# Mutating a minibinder against a CoA-binding domain-containing protein

This site on a CoA-binding domain-containing protein posed a problem of mixed chemistry. A phenylalanine, a valine and a leucine lay among charged side chains, so a binder had to cover nonpolar surface while leaving the neighboring charges with partners or access to water. The starting point was a helical minibinder of 94 residues. All structures here were computed rather than measured, so every effect on binding is a prediction.

Target sequence: MIERVVRGMRTVAVVGASASPDRPSHQVARYLLDRGVDVVAVNPNLDELFGRPAYPTLLALPGPVDVVDVFRRPEAVPTIAEQAVALGAGALWLQFGVISEEGARIAAEGGLDVVVDRCLKVEHALLR

Starting binder: SDEETEEEMAEIVRQIYELAREENKNRGDFELPRELWFEAHELYLRLKEIVKNAENVTLDMKILLDVGYSLLDYAIKNAEDPDFKKEARVKLAQ

This is the structural model for those sequences.
């Protein structure tokens, strides 16, 4: 599953994206963009990231994405999963420490691939 | 060859990654205990040595070294023991 998600991802929404270079969400977004992935930042407190529009929620995105990559507190994940299903995303990816059984269940029942407690940057770099 | 070197580095990064994942299952934070952090750091030093000795340093080698660094750095940021955190930060900076 992980290999299929990573090899097939062309667009990734980074939920919890940050303008601060010391944040993992910024570093992962930068990495993916530099590797040719179309990265969309989702954070209500950003207007843009890396010269591209940022969006306040997943529901504000102009179309579906292949991966919803989540850097948020576990309590926020069920709502994000519902939005990812409604958006028609291919996968819900929960970064390190982002563990929500309810969120994972919502996404899986909605037909999404689900990855929990892994780093998308690390998995992409290792698929050589 | 460069491809063989990159594969060796990727395997080392996998070892670091799995140490961190095994210890941090179902936790809210990414953290390594002191002993495991220094074990992972020895693996990171192998990555640095490989890059130091490489005839050509490829983009993929640079990426793999950065991933190894990032994994160790994440574990320092969440460490609760200030003496460990200070020692680890010094080791990682050299």
């Amino acid at each position: 599953m992980i290999e299929r998600v990573v090899r097939g991802m062309r667009t990734v929404a980074v939920v919890g994206a940050s303008a601060s270079p010391d944040r993992p969400s910024h570093q992962v977004a930068r990495y993916l963009l530099d590797r040719g992935v179309d990265v969309v930042a989702v954070n209500p407190n950003l207007d843009e990231l890396f010269g591209r529009p940022a969006y306040p929620t997943l529901l504000a995105l102009p179309g579906p994405v292949d991966v919803v990559d989540v850097f948020r507190r576990p309590e926020a994940v069920p709502t994000i999963a519902e939005q990812a299903v409604a958006l028609g995303a291919g996968a819900l990816w929960l970064q390190f420490g982002v563990i929500s059984e309810e969120g994972a269940r919502i996404a899986a029942e909605g037909g999404l691939d689900v990855v929990v407690d892994r780093c998308l940057k690390v998995e992409h770099a290792l698929l050589r | 060859s460069d491809e063989e070197t990159e594969e060796e580095m990727a395997e080392i990064v996998r070892q670091i990654y799995e140490l961190a994942r095994e210890e941090n299952k179902n936790r809210g934070d990414f953290e390594l205990p002191r002993e495991l952090w220094f074990e992972a750091h020895e693996l990171y030093l192998r990555l640095k040595e490989i890059v130091k000795n490489a005839e050509n340093v490829t983009l993929d080698m640079k990426i793999l070294l950065d991933v190894g660094y990032s994994l160790l750095d994440y574990a320092i940021k969440n460490a609760e023991d200030p003496d460990f955190k200070k020692e680890a930060r010094v080791k990682l900076a050299q």

In the starting model, the binder's first helix lay against target Arg118, Val122, Glu123 and Leu126, while its third helix reached target Pro24, Tyr31, Arg35 and Lys121. All three of the binder helices at the interface touched target Phe96. Each trial was made on the best design so far, the baseline, and compared with it.

## Trial 1: Y74N

Binder Tyr74, on the third helix, rested against target Pro24 and Phe96. With asparagine in its place, the design was predicted to bind far better, and it became the baseline.

Asn74 only grazed target Pro24 and Gln27. At target Phe96, binder Arg21 gained a contact and binder Leu71 lost one, while binder Ser70 formed a hydrogen bond to target Lys121. Removing the bulky ring may have let the rest of the interface settle more comfortably.

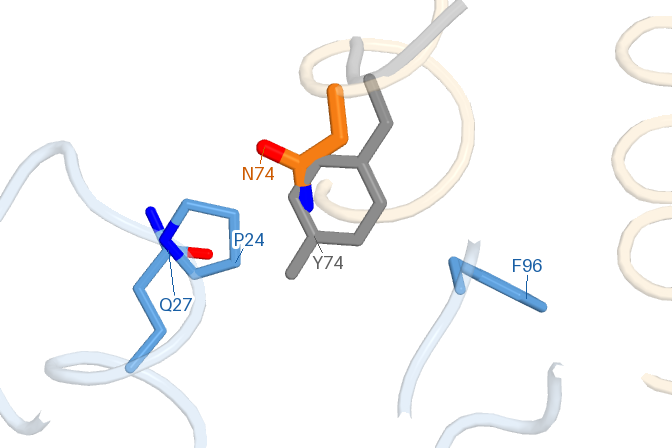
Y74N is shown with the old side chain in gray, the new one in orange, and target Pro24, Gln27 and Phe96 in blue. Throughout, dashed lines are the polar contacts of just the one model drawn; some don't hold up in repeat predictions, and the text doesn't count them.

## Trial 2: R21W

Binder Arg21, on the first helix, now leaned on target Phe96 but also sat near the like charge of target Arg118. Its mutation to tryptophan was computed to be strongly unfavorable. No reliable binding arrangement emerged. Any relief from charge repulsion was perhaps outweighed by the difficulty of fitting a rigid ring where a flexible chain had been.

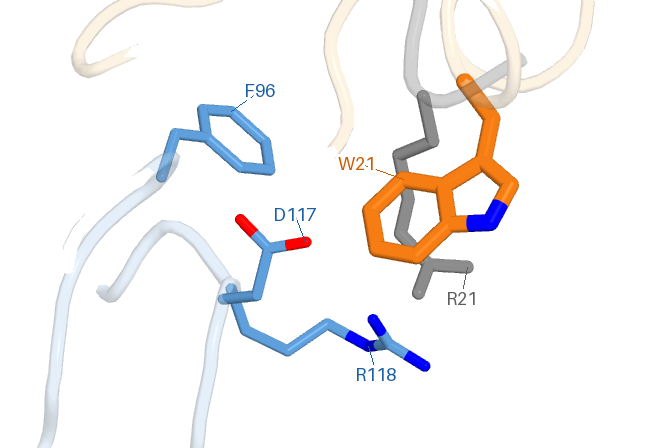
R21W is shown with target Phe96, Asp117 and Arg118.

## Trial 3: Y17Q

Glutamine replaced binder Tyr17, a first-helix residue that lay against target Phe96, Val122 and Glu123 and hydrogen-bonded to both Glu123 and the backbone of target Cys119. The variant came out far behind in the prediction.

Of those interactions, Gln17 kept only the hydrogen bond to Glu123, and binder Leu71 took over from Arg21 at target Phe96. An amide could apparently do some of tyrosine's polar work but could not cover the nonpolar surface.

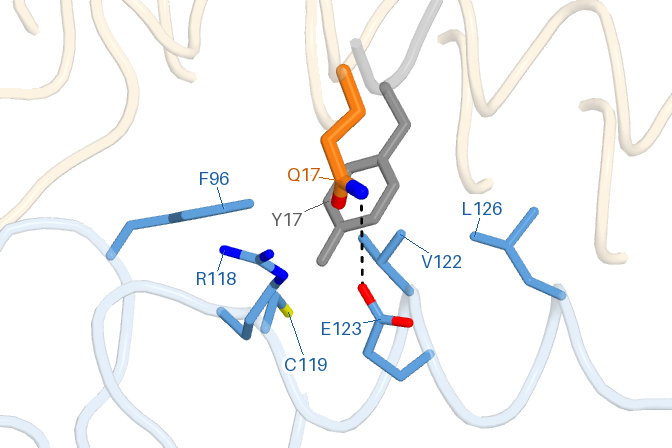
Y17Q is shown among target Phe96, Cys119, Val122 and Glu123.

## Trial 4: D60Y

Binder Asp60, on the third helix, had begun with salt bridges to target Arg35 and Arg128, but in the baseline it merely brushed Arg128. With tyrosine there, the design was predicted to bind far worse, and its placement on the target became uncertain. So faint a contact hardly explained the result, although a small acid may suit this basic neighborhood better than a large neutral ring.

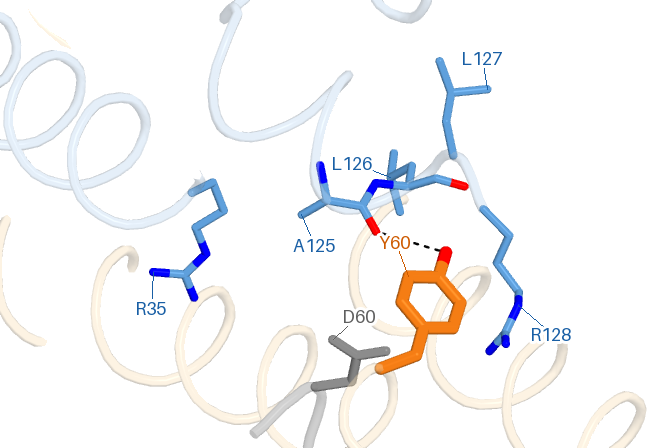
D60Y is shown with target Arg35, Leu126 and Arg128.

## Trial 5: Y17F

This mutation kept the ring of binder Tyr17 and removed only its hydroxyl, the hydrogen-bonding partner of target Glu123 and the Cys119 backbone. It was computed to be highly unfavorable, and the model gave no trustworthy complex. Taken with Y17Q, this suggested that the position needed both parts of tyrosine, the ring for packing and the hydroxyl for the polar groups beside it.

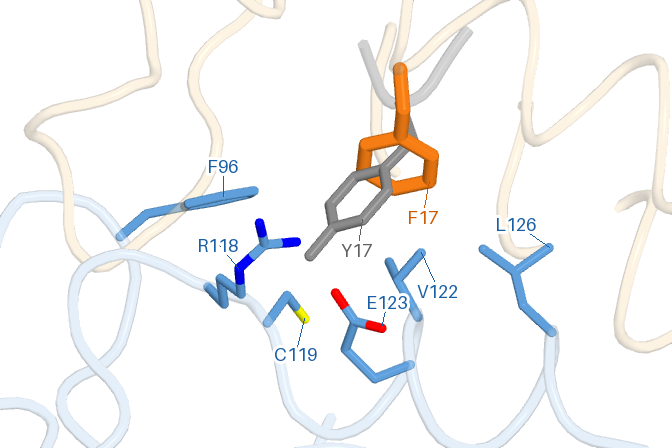
Y17F is overlaid on the earlier design's pose, with target Phe96, Cys119, Val122 and Glu123.

## Trial 6: E7V

Binder Glu7, early in the first helix, formed a salt bridge with target Arg128. Changing it to valine put the design far behind in the prediction, without a well-defined binding mode. Valine cannot pair with a charge, and its branched side chain is a poor fit for helices, so either effect could have contributed.

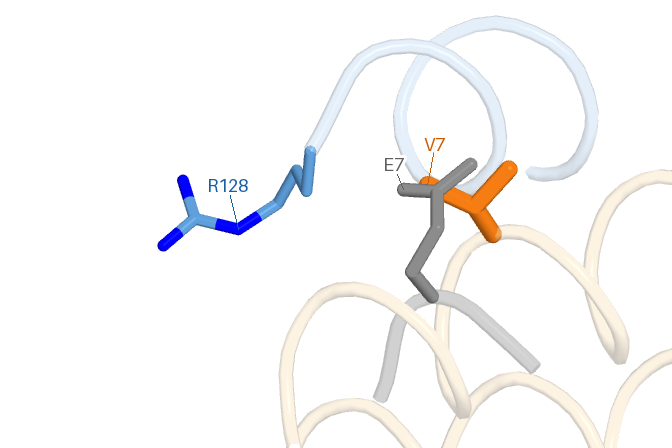
E7V is shown with target Arg128.

## Trial 7: R14A

Binder Arg14, also on the first helix, lay against target Leu126 and was shortened to alanine. This variant was predicted to bind much worse and could not be placed reliably. Arginine's long stem can serve as a packing surface, which a methyl group probably could not replace.

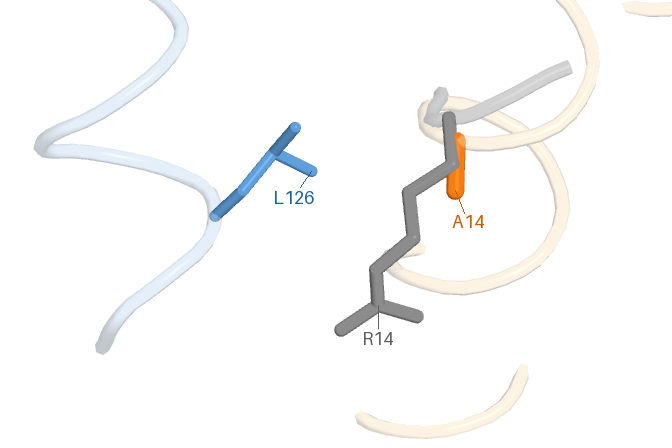
R14A is superimposed on the earlier design's pose beside target Leu126.

## Trial 8: E7A

Alanine was next tried in place of binder Glu7, the partner of target Arg128. The mutation was computed to be strongly unfavorable, leaving the complex poorly defined. Because alanine sits well in helices, loss of the salt bridge was the likelier common cause for both mutations at this position.

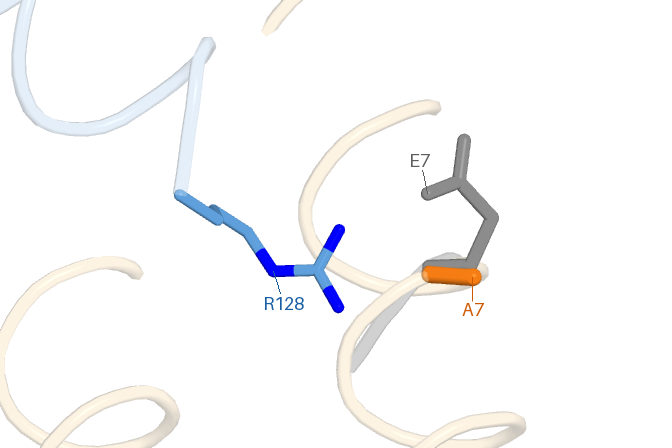
E7A is laid onto the earlier design's pose beside target Arg128.

## Trial 9: V13I + N74L

Binder Val13, which contacted target Leu126 from the first helix, became isoleucine, while binder Asn74, lightly touching target Pro24 and Gln27, became leucine. The pair came out far behind in the prediction, with no dependable contacts to inspect. Extra bulk at position 13 or lost polarity at position 74 might have been responsible, but neither mutation was tested alone.

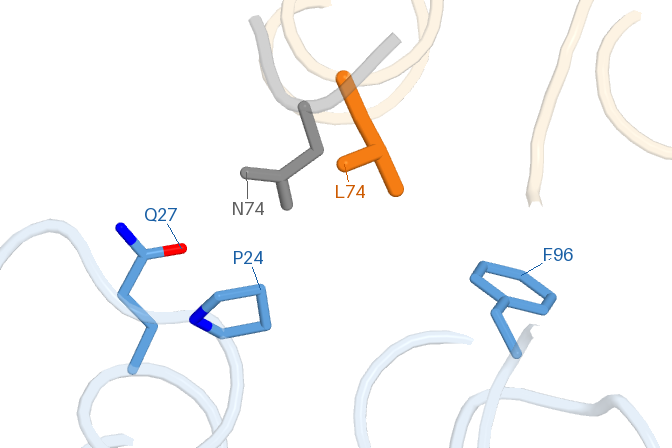
N74L is shown with target Pro24, Gln27 and Phe96.

## Trial 10: R21Y

Tyrosine replaced binder Arg21, which was still touching target Phe96 near target Arg118. The design was predicted to bind worse.

Tyr21 contacted target Phe96 and Asp117 and hydrogen-bonded to the Asp117 backbone, but the binder shifted. Target Arg118 gained a hydrogen bond with binder Tyr17 and a salt bridge with binder Glu22, along with a nearby like charge from binder Lys25. Meanwhile, Tyr17 lost its packing on Phe96 and its hydrogen bond to target Cys119, and binder Arg14 left target Leu126. As with tryptophan, a ring here seemed hard to accommodate, and the new contacts probably did not repay those lost.

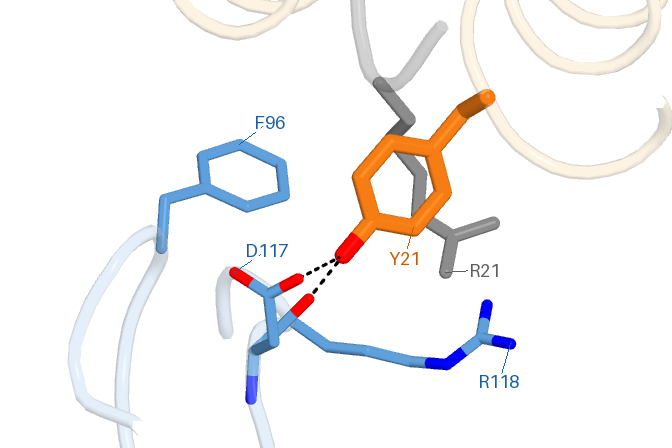
R21Y is shown with target Phe96, Asp117 and Arg118.

## Trial 11: E7I + L71Q

Isoleucine replaced binder Glu7, the partner of target Arg128, and glutamine replaced binder Leu71, which met target Val122 from the third helix. Together they were computed to be very unfavorable, and no convincing complex formed in the model. Earlier trials suggested that losing Glu7 could have been enough, so the cost of a polar amide beside Val122 remained unknown.

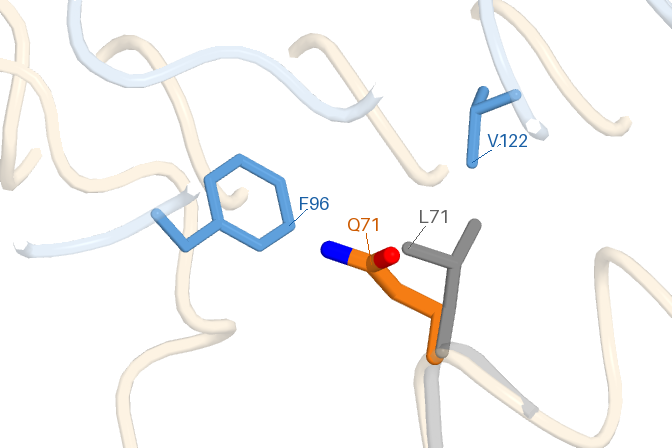
L71Q is overlaid on the earlier design's pose with target Phe96 and Val122.

## Trial 12: A10I

Binder Ala10, on the first helix, made only glancing contact with target Leu126 and Arg128. The isoleucine variant was predicted to bind far worse, and its orientation was unresolved. A light contact need not mean spare room, and the larger side chain may have held the helix away from the target.

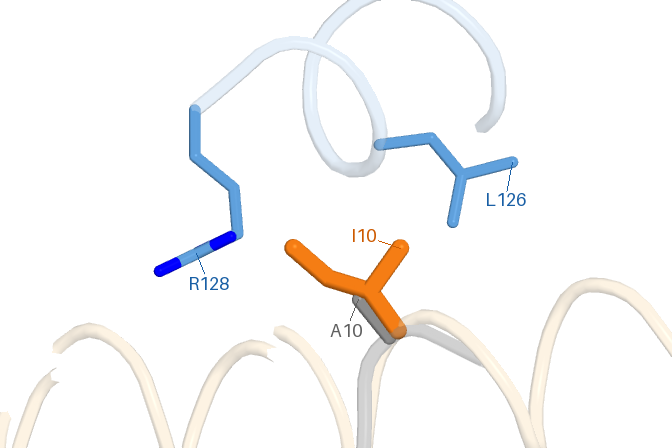
A10I is superimposed on the earlier design's pose with target Leu126 and Arg128.

## Trial 13: R14Q

Binder Arg14, resting on target Leu126, was changed to glutamine. In the prediction this came out far behind, with no settled binding geometry. Since neither alanine nor glutamine could stand in, arginine's reach, its charge or both probably mattered.

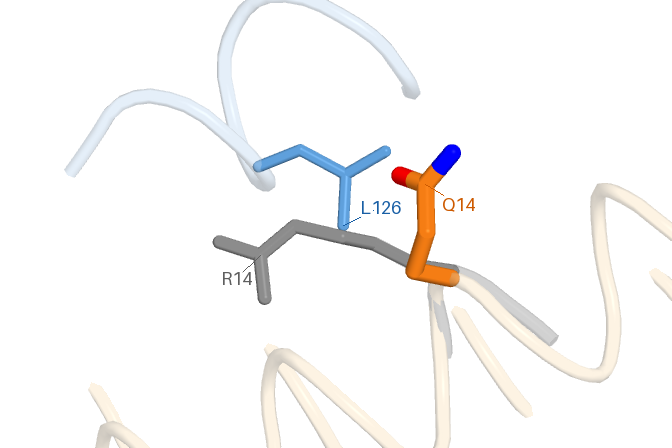
R14Q is shown with target Leu126.

## Trial 14: K25R + K48R

Binder Lys25, on the first helix, and Lys48, on the second, both became arginine. Neither lysine had made lasting contact with the target. The pair was predicted to bind better and joined Y74N in the baseline.

Neither arginine engaged the target consistently in this model, although binder Leu71 regained its contact with target Phe96. The effect may have been indirect, and it could not be assigned to either mutation alone.

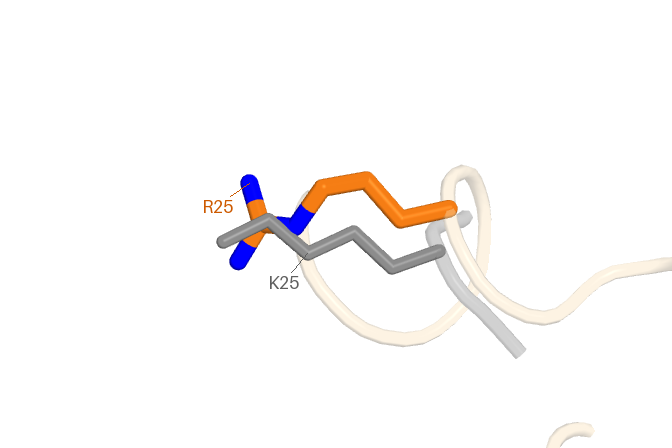
K25R is shown with no target residue near enough to draw.

## Trial 15: E18H

Binder Glu18, on the first helix, just reached target Arg118. Its replacement by histidine was computed to be strongly unfavorable. His18 made no persistent target contact. The acid may have helped even without a close pairing, by offsetting the positive charges of target Arg118 and binder Arg21.

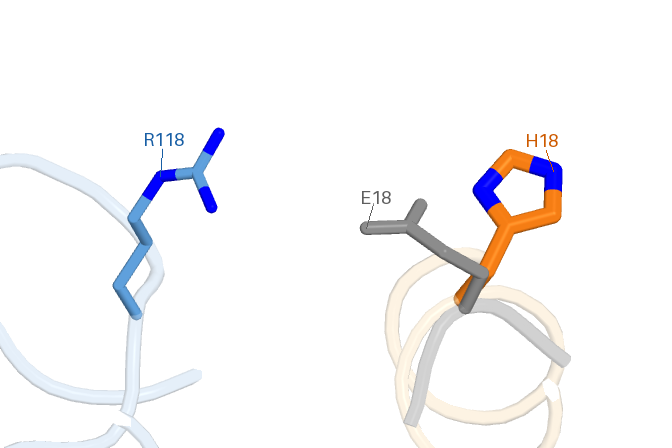
E18H is shown with target Arg118.

## Trial 16: P33A

Binder Pro33, on the second helix, had no sustained contact with the target and was changed to alanine. The variant came out far ahead in the prediction, and the mutation was kept.

Ala33 likewise made no regular target contact, but binder Glu18 now formed a salt bridge with target Arg118. Proline restricts the backbone and lacks an amide hydrogen, so replacing it may have let the helices adjust their positions.

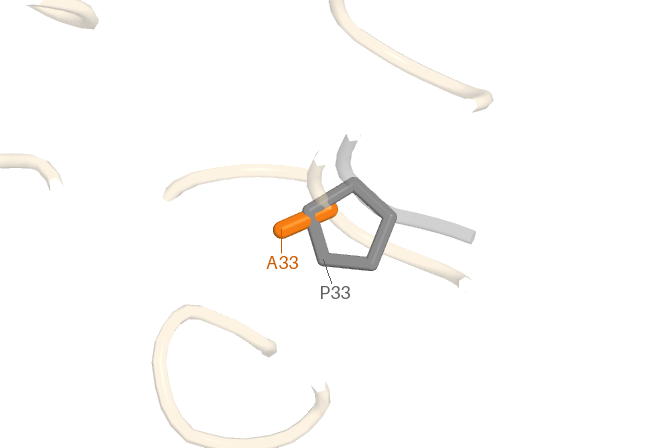
P33A is shown with no target residue close enough to include.

## The design with Y74N + K25R + K48R + P33A

The best design overall carried these four mutations and was predicted to bind far better than the start, with a confidently modeled interface.

Final binder: SDEETEEEMAEIVRQIYELAREENRNRGDFELARELWFEAHELYLRLREIVKNAENVTLDMKILLDVGYSLLDNAIKNAEDPDFKKEARVKLAQ

In this model, binder Arg25 paired with target Asp117, while binder Arg21 hydrogen-bonded to the Asp117 backbone and lay against target Phe96 and Arg118. On the third helix, binder Asn74 hydrogen-bonded to target Gln27, and binder Lys77 to the backbone of target Asp22.

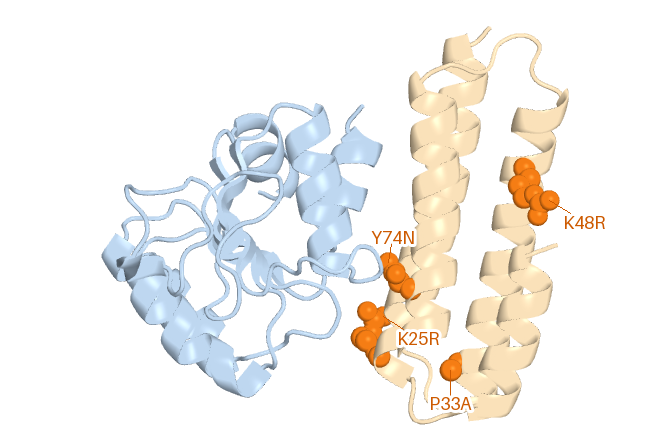
The whole final complex is shown with the target in pale blue, the binder in pale orange and the side chains that differ from the start as orange spheres.

## What this target wants from a binder

The predictions favored tyrosine at binder position 17, with its ring on target Phe96 and Val122 and its hydroxyl bonded to target Glu123 and the Cys119 backbone. Near target Leu126, they favored a small alanine at binder position 10 and a long arginine at 14. Binder Val13, Val67 and Leu71 completed the nonpolar cover, though none was tested alone.

Around that patch, the predictions favored acids at binder positions 7, 18 and 60, near the target's arginines, along with a flexible arginine at 21 and a small polar side chain at 74. They also preferred alanine to proline at 33, and arginines at 25 and 48 taken together. They disfavored removing those acids, putting aromatic rings at 21 or 60, enlarging position 10, shortening position 14, or giving up either the ring or the hydroxyl of binder Tyr17.